Mutating a minibinder against ferrous iron transporter B

The target was ferrous iron transporter B from Gammaproteobacteria.

Target sequence: MKKYSRGMASFVVMMMLSPVAAQAADGKVTFNGEVIENTCTVVNKDKTVTLPTVQRSALSSAGETAGVVPFTIDLTSCTPGADVSVYFEKDQYVSTEGRLKNTLSDGTEAENVDVELLNTRFTPINLAESPAVAADGTIARPDVIPVAVAEQDGSASLPFYARYYATDAATAGKVATYVNFTVVYP

Starting binder: GEIYLPYFPPNPEDPDEEPDEEDIAALAEAFRSMTPAEIEQVMEFHERMYEINRENYREKRERRRQQ

Structure prediction before any mutation:
């Protein structure tokens, strides 16, 4: 009595084997990134840069600029042998053109004037532009030029310029603005 | 009078690389909208920052050779 289930074997074979083809994905999205330590200390976290007083006639039509001043963001205790830069943070006073709007609205403000930041090549820094991500996952911001850390004391000094930029014929008044930043190792 | 064009910051990968013609032209155009006092301040600042950066990259290269 050892001939059981011949009809059952036929049913199992007929019913159990569907071809299950593994499907290739339609596409792949790869996410690369890095979490880094910020080892630098910012010297004078709340730095004040005073733009020169300029005549309204120097800012009488859209695109005119005046009142350039150099400034630095100074760092200490950075890792020797590293390069360092900053990421300027976008907020409500960053215009769609990537400049800094006047924050004053108390009736003393100059109108139609932004503050424009520039790198040492006098290229405007577009603060509205998102950082580019390269294929290797690094965040590229070509308009903010990194500097090497000094070997002796771990210091670094990032150089910039600021100036007035007329968005239209400027009115006389006060200008006050700000930008926040985070130190980055590029 | 001639306008003296300051050096641009060095390339981190090659600190002896000279600025290209587009960089020089952009700086010259920027100077056209500046007062003489602003030009003097910018040139002095640029040269100081250039020398600091160049020295830092030389030290970085020397450290790598001593590994």
């Amino acid at each position: 009595m050892k001939k059981y289930s011949r009809g059952m074997a036929s049913f199992v074979v007929m019913m159990m084997l569907s071809p299950v083809a593994a499907q290739a994905a339609d596409g792949k999205v790869t996410f690369n990134g890095e979490v880094i330590e910020n080892t630098c200390t910012v010297v004078n976290k709340d730095k004040t840069v005073t733009l020169p007083t300029v005549q309204r006639s120097a800012l009488s039509s859209a695109g005119e600029t005046a009142g350039v001043v150099p400034f630095t963001i100074d760092l200490t205790s950075c890792t020797p042998g590293a390069d360092v830069s900053v990421y300027f943070e976008k907020d409500q006073y960053v215009s769609t053109e990537g400049r800094l709007k006047n924050t004053l609205s108390d009736g003393t403000e100059a109108e139609n004037v932004d503050v424009e930041l520039l790198n040492t090549r006098f290229t405007p820094i577009n603060l509205a532009e998102s950082p580019a991500v390269a294929a290797d996952g690094t965040i590229a911001r070509p308009d903010v030029i990194p500097v090497a850390v000094a070997e002796q004391d771990g210091s670094a000094s990032l150089p910039f310029y600021a100036r007035y930029y007329a968005t239209d014929a400027a009115t006389a008044g006060k200008v006050a603005t700000y930008v926040n930043f985070t130190v980055v190792y590029p | 009078g001639e306008i003296y064009l300051p050096y641009f910051p060095p390339n981190p990968e090659d600190p002896d690389e000279e600025p290209d013609e587009e960089d020089i032209a952009a700086l010259a155009e920027a100077f056209r909208s500046m007062t003489p006092a602003e030009i003097e301040q910018v040139m002095e600042f640029h040269e100081r920052m250039y020398e600091i950066n160049r020295e830092n990259y030389r030290e970085k290269r020397e450290r790598r050779r001593q590994q």

All structures and binding outcomes here were computed, and none was checked by experiment.

The first mutant, N56F with K60L, was expected to be a much weaker binder than the starting design. On the binder's second helix, N56 had hydrogen-bonded to the backbone of target A148, and K60 had formed a salt bridge with target D83. Neither greasy replacement could make those bonds, but the mutant could not be placed reliably on the target, so the cause stayed uncertain.

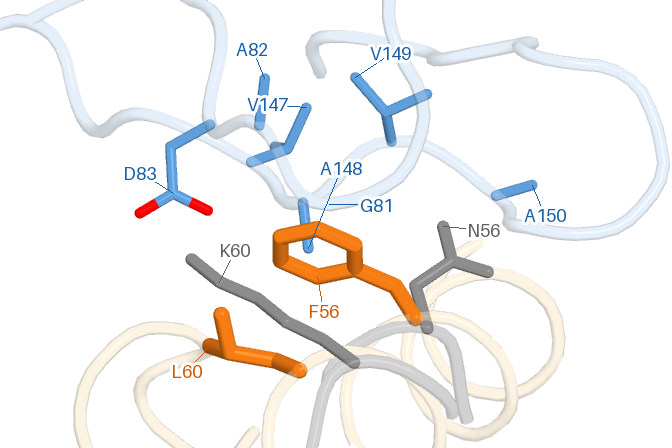
N56F and K60L near target D83 and A148, with the mutant laid onto the earlier pose (old side chains gray, new ones orange, target residues blue). The close-ups each come from a single predicted structure, whose polar contacts are dashed; only those that persist from model to model count as bonds in the text.

N53V with R63N, on the same helix, was predicted to bind more weakly. Valine kept the contact with target V147, though its branched shape generally suits helices poorly. R63 had lain against target P80 and paired with E151, which the short, neutral asparagine only grazed.

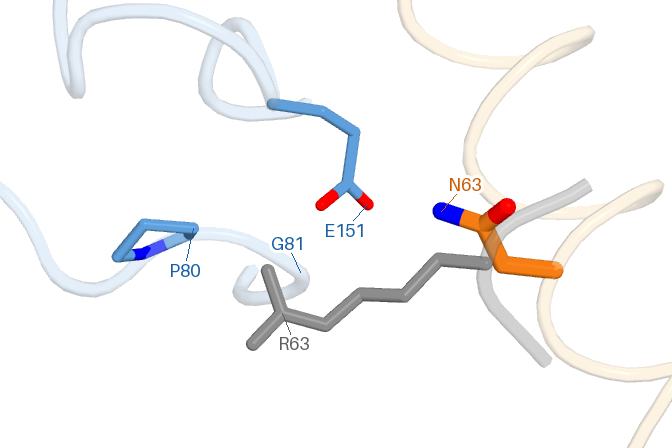
R63N beside target P80 and E151.

A30K with N53F also gave a weaker predicted binder. K30, on the first helix, added hydrogen bonds to the backbone of target R121 and F122, and F53 reached target P159 as well as V147. Binder L27 slipped off F122, however, so the larger side chains may have disturbed the existing fit.

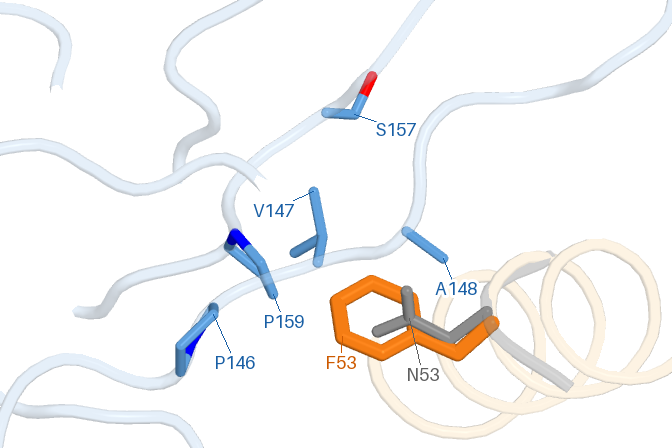
N53F near target V147 and P159.

N53M with R63N left expected binding about the same, and the starting design remained the current lead. M53 found no steady partner, while N63 now hydrogen-bonded to target E151. The salt bridge there seemed dispensable, which cast suspicion on valine in the earlier R63N mutant.

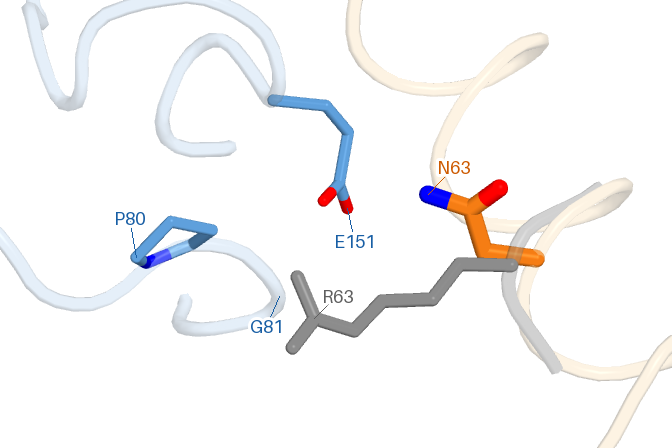
R63N with target P80, G81 and E151.

H46Q with N53Q was expected to be a stronger binder and became the current lead. In the second helix, H46 had only brushed target T120 and Y161, whereas Q46 hydrogen-bonded to the T120 backbone and to Y161. Q53 kept the contact with target V147 and added a bond to the A148 backbone. Glutamine's flexible reach and polar tip plausibly suited both sites, though their contributions could not be separated.

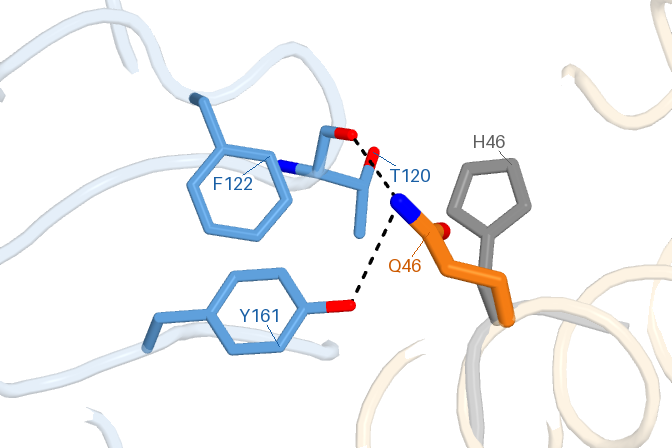
H46Q among target T120, F122 and Y161.

Combining D23T and E38Y weakened predicted binding. Threonine in the first helix still touched target R121 but could not keep the aspartate's salt bridge. In the second helix, Y38 traded a side-on contact with target V68 for a bond to its backbone. Binder M34 and Q41 also lost touch with target F122 and P70, suggesting a looser fit nearby.

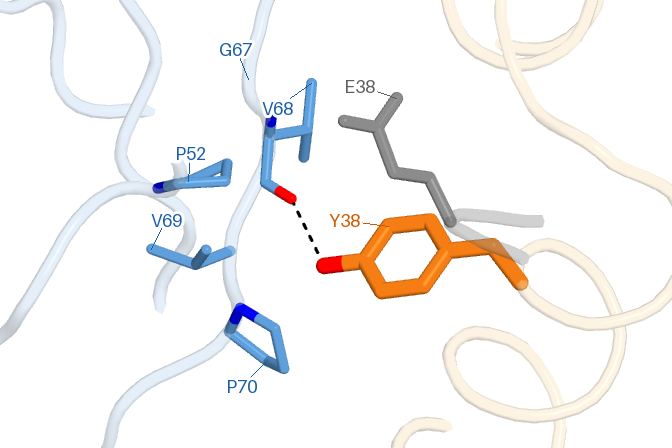
E38Y beside target G67, V68 and P70.

Q46N with M49N was expected to be a far weaker binder. One carbon shorter than glutamine, N46 lost the hydrogen bonds to target T120 and Y161. A helical turn away, N49 kept target P159 but let go of T72. Short polar side chains probably left this stretch of the target's strands poorly covered.

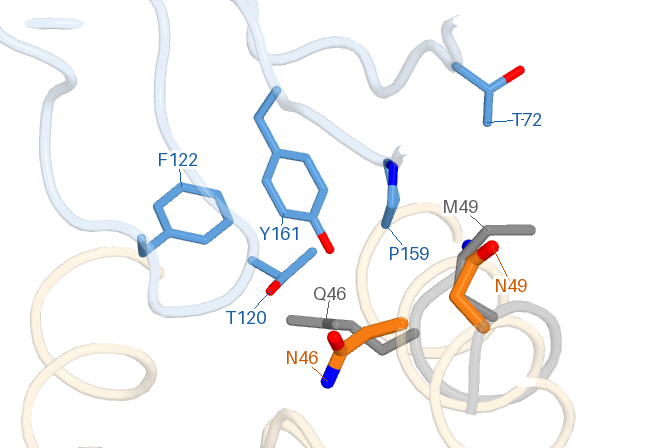
Q46N and M49N facing target T72, T120, P159 and Y161.

M34F with N56I made little difference to the prediction. In the loop between the binder's helices, phenylalanine touched target V68 and F122 just as methionine had. I56 gave up the backbone bond but still rested against target A148, V149 and A150, so that bond did not appear essential.

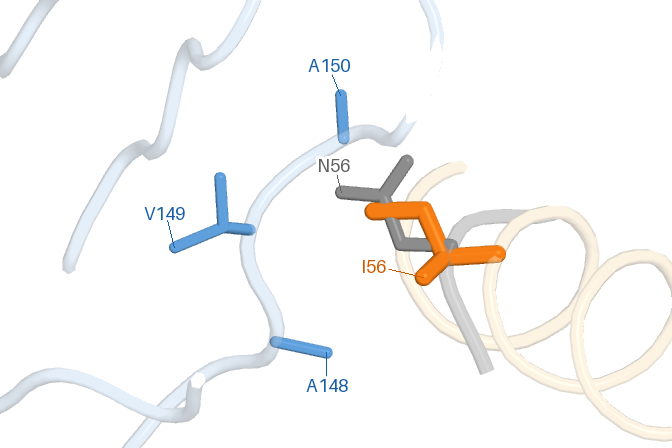
N56I against target A148, V149 and A150.

Expected binding also held steady with E59Q and K60R. Q59 stayed against target E151 but lost the hydrogen bond to its backbone. Arginine kept the salt bridge to target D83, and its broader tip also reached G81 and the A82 backbone. Gain and loss may have cancelled, and the current lead stayed unchanged.

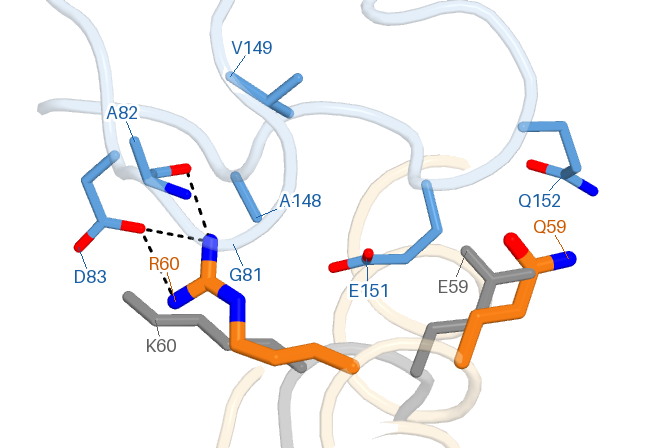
E59Q and K60R near target G81, A82, D83 and E151.

A30R with N56L was predicted to be a weaker binder. R30 bonded to the backbone of target F122, but binder S33 lost its bond to target T65. L56 touched target A148 and A150, without the old hydrogen bond or V149 contact. As with lysine earlier, a long cation at position 30 may have fitted poorly, though neither was tested alone.

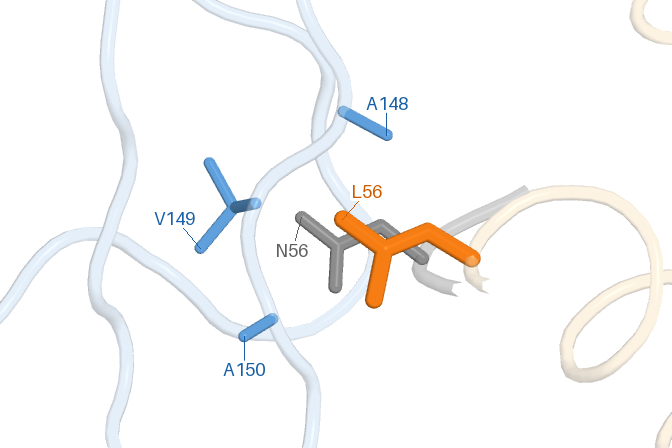
N56L beside target A148, V149 and A150.

Q46H with N56R was expected to bind about as well as the current lead. The restored histidine lost target Y161 but this time bonded to the T120 backbone, perhaps preserving what mattered there. R56 touched target A148 and A150 without a hydrogen bond, much as leucine had.

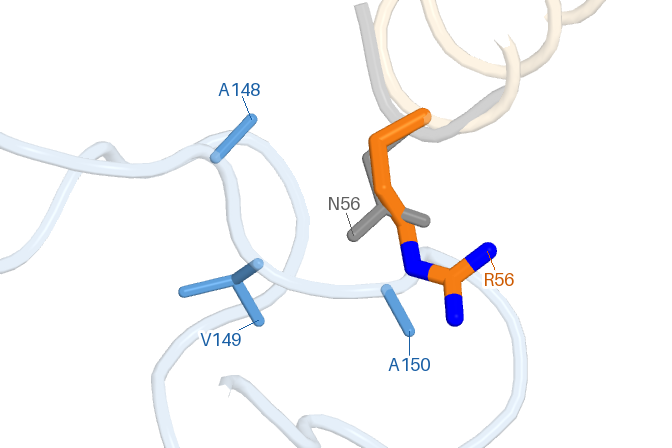
N56R alongside target A148, V149 and A150.

Pairing M34F with R63I left predicted strength essentially unchanged. F34 again covered target V68 and F122. I63 touched target E151 but lost P80 and the salt bridge, another hint that this end of the helix did not need the charge pair.

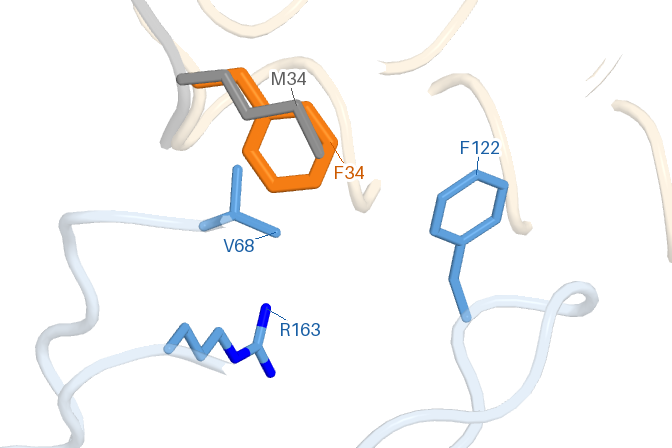
M34F near target V68 and F122.

F45L with M49L was expected to be a much weaker binder. The F45 ring had spread across target P70, F71, T72, P159 and Y161, and leucine no longer reached F71 or T72. L49 lost T72 as well. Being hydrophobic was evidently not enough, and this surface seemed to need a broad ring, methionine's length, or both.

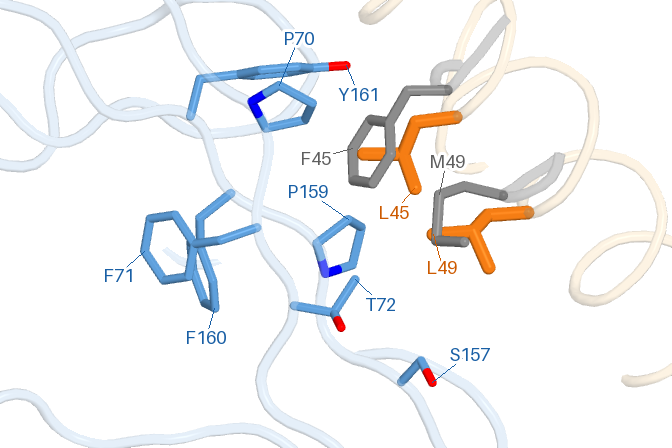
F45L and M49L over target P70, F71, T72, P159 and Y161.

S33D with E38R lowered expected binding. At the end of the first helix, serine's hydroxyl had bonded to target T65, while aspartate made no lasting contact. R38 stayed against target V68 and added a backbone bond. Earlier mutants had lost the T65 bond with little effect, so the contacts did not fully explain this result.

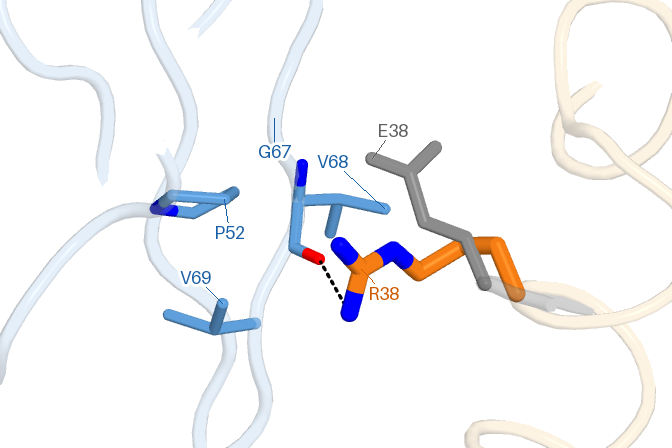
E38R next to target G67 and V68.

N11T with A26H was predicted to be a stronger binder and took over as the current lead. In the binder's N-terminal loop, N11 had lacked a steady partner, whereas threonine, with its methyl group, settled against target I145. In the first helix, A26 had hardly reached target R121, but histidine lay against F122 and hydrogen-bonded to T123. Both mutations put idle positions to work, and either could have driven the gain.

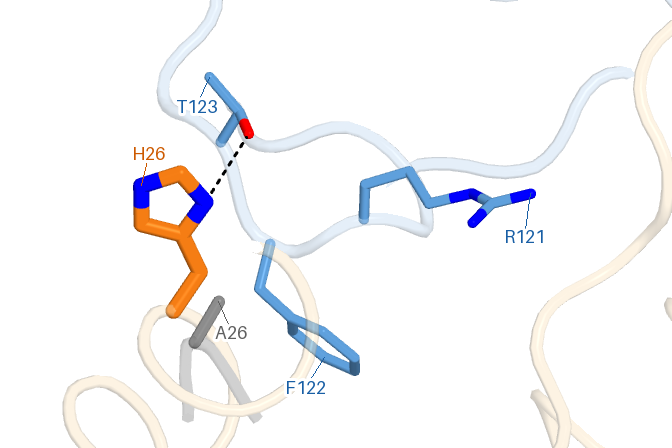
A26H beside target R121, F122 and T123.

With P9K and E38K, the design was expected to be a far weaker binder. The lysines only skimmed target T120 and V68, where proline and glutamate had sat snugly. The binder shifted, and its T11 and P12 lost target I145, D83 and P146. Removing a rigid proline may have loosened the N-terminal loop, although the charge reversal at position 38 could also have contributed.

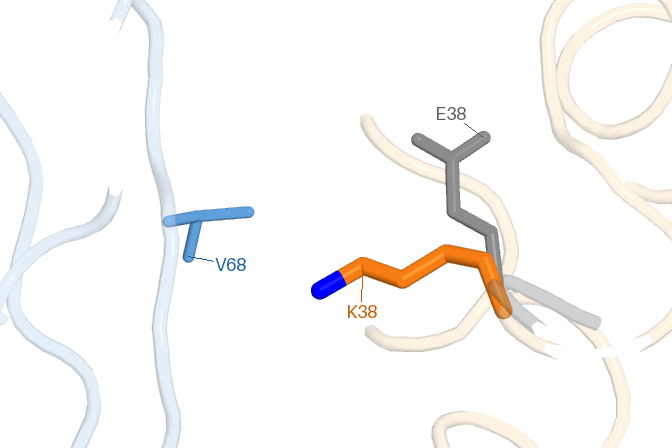
E38K near target V68, with the old binder laid onto the new pose.

L27F with K60R was expected to be a stronger binder, making it the current lead. In the first helix, F27 replaced leucine's contact with target F122 with a ring-to-ring one, and binder P6 joined it there. R60 kept the salt bridge to target D83 and moved its backbone bond from G81 to A82. K60R had brought no gain alongside E59Q, which tentatively pointed to F27.

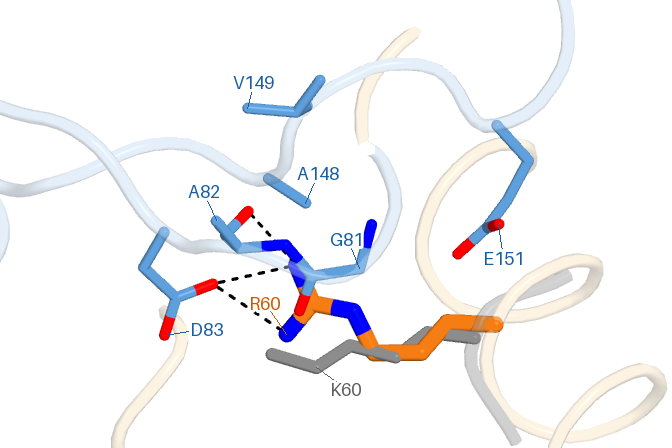
K60R near target G81, A82 and D83.

E29V with R60M produced no clear change in predicted binding and was not kept. V29, in the first helix, gave up a salt bridge to target R163. M60 still touched target G81 but lost the bonds to A82 and D83. These charge pairs apparently added little, perhaps because water competed for them.

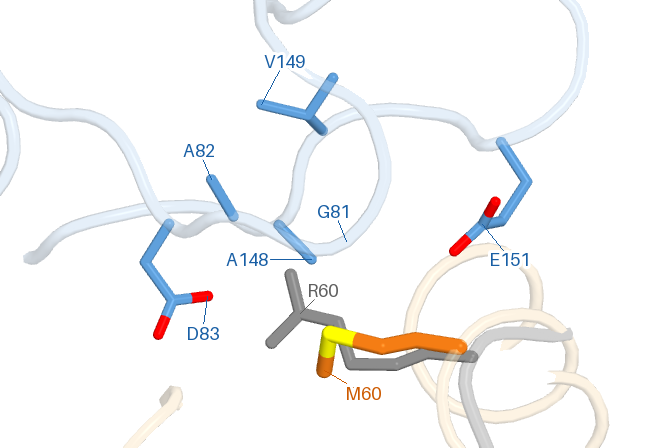
R60M near target G81, A82 and D83.

The best design overall carried N11T, A26H, L27F, H46Q, N53Q and K60R. It had a confidently modelled interface and was expected to be a much stronger binder than the starting design.

Final binder: GEIYLPYFPPTPEDPDEEPDEEDIAHFAEAFRSMTPAEIEQVMEFQERMYEIQRENYRERRERRRQQ

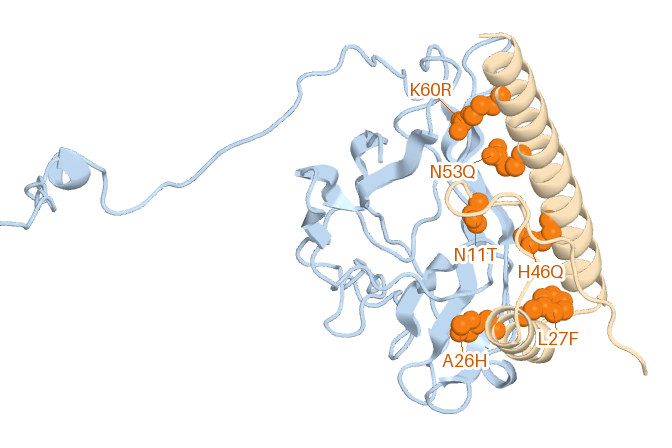
The final complex, with the target pale blue, the binder pale orange and side chains that differ from the start shown as orange spheres.

The predictions favored a broad aromatic ring at binder position 45 and a long hydrophobic side chain at 49, covering target P70, T72, P159 and Y161. They also favored surrounding target F122 with binder F8, H26, F27, a small A30 and V42. Glutamines at 46 and 53 suited the target backbone at T120 and A148, while binder P9 and T11 lay against target T120 and I145.

Since mutations came in pairs, the warnings apply to combinations. The predictions disfavored shortening 45 or 46 together with 49, and pairing F56 with L60. Every mutant with a long cation at 30, or a replacement for P9 or E38, was a weaker predicted binder. Positions 34 and 63 were more forgiving, and salt bridges from 29, 60 and 63 looked optional. Extra hydrogen bonds seemed to help only when the surrounding fit survived.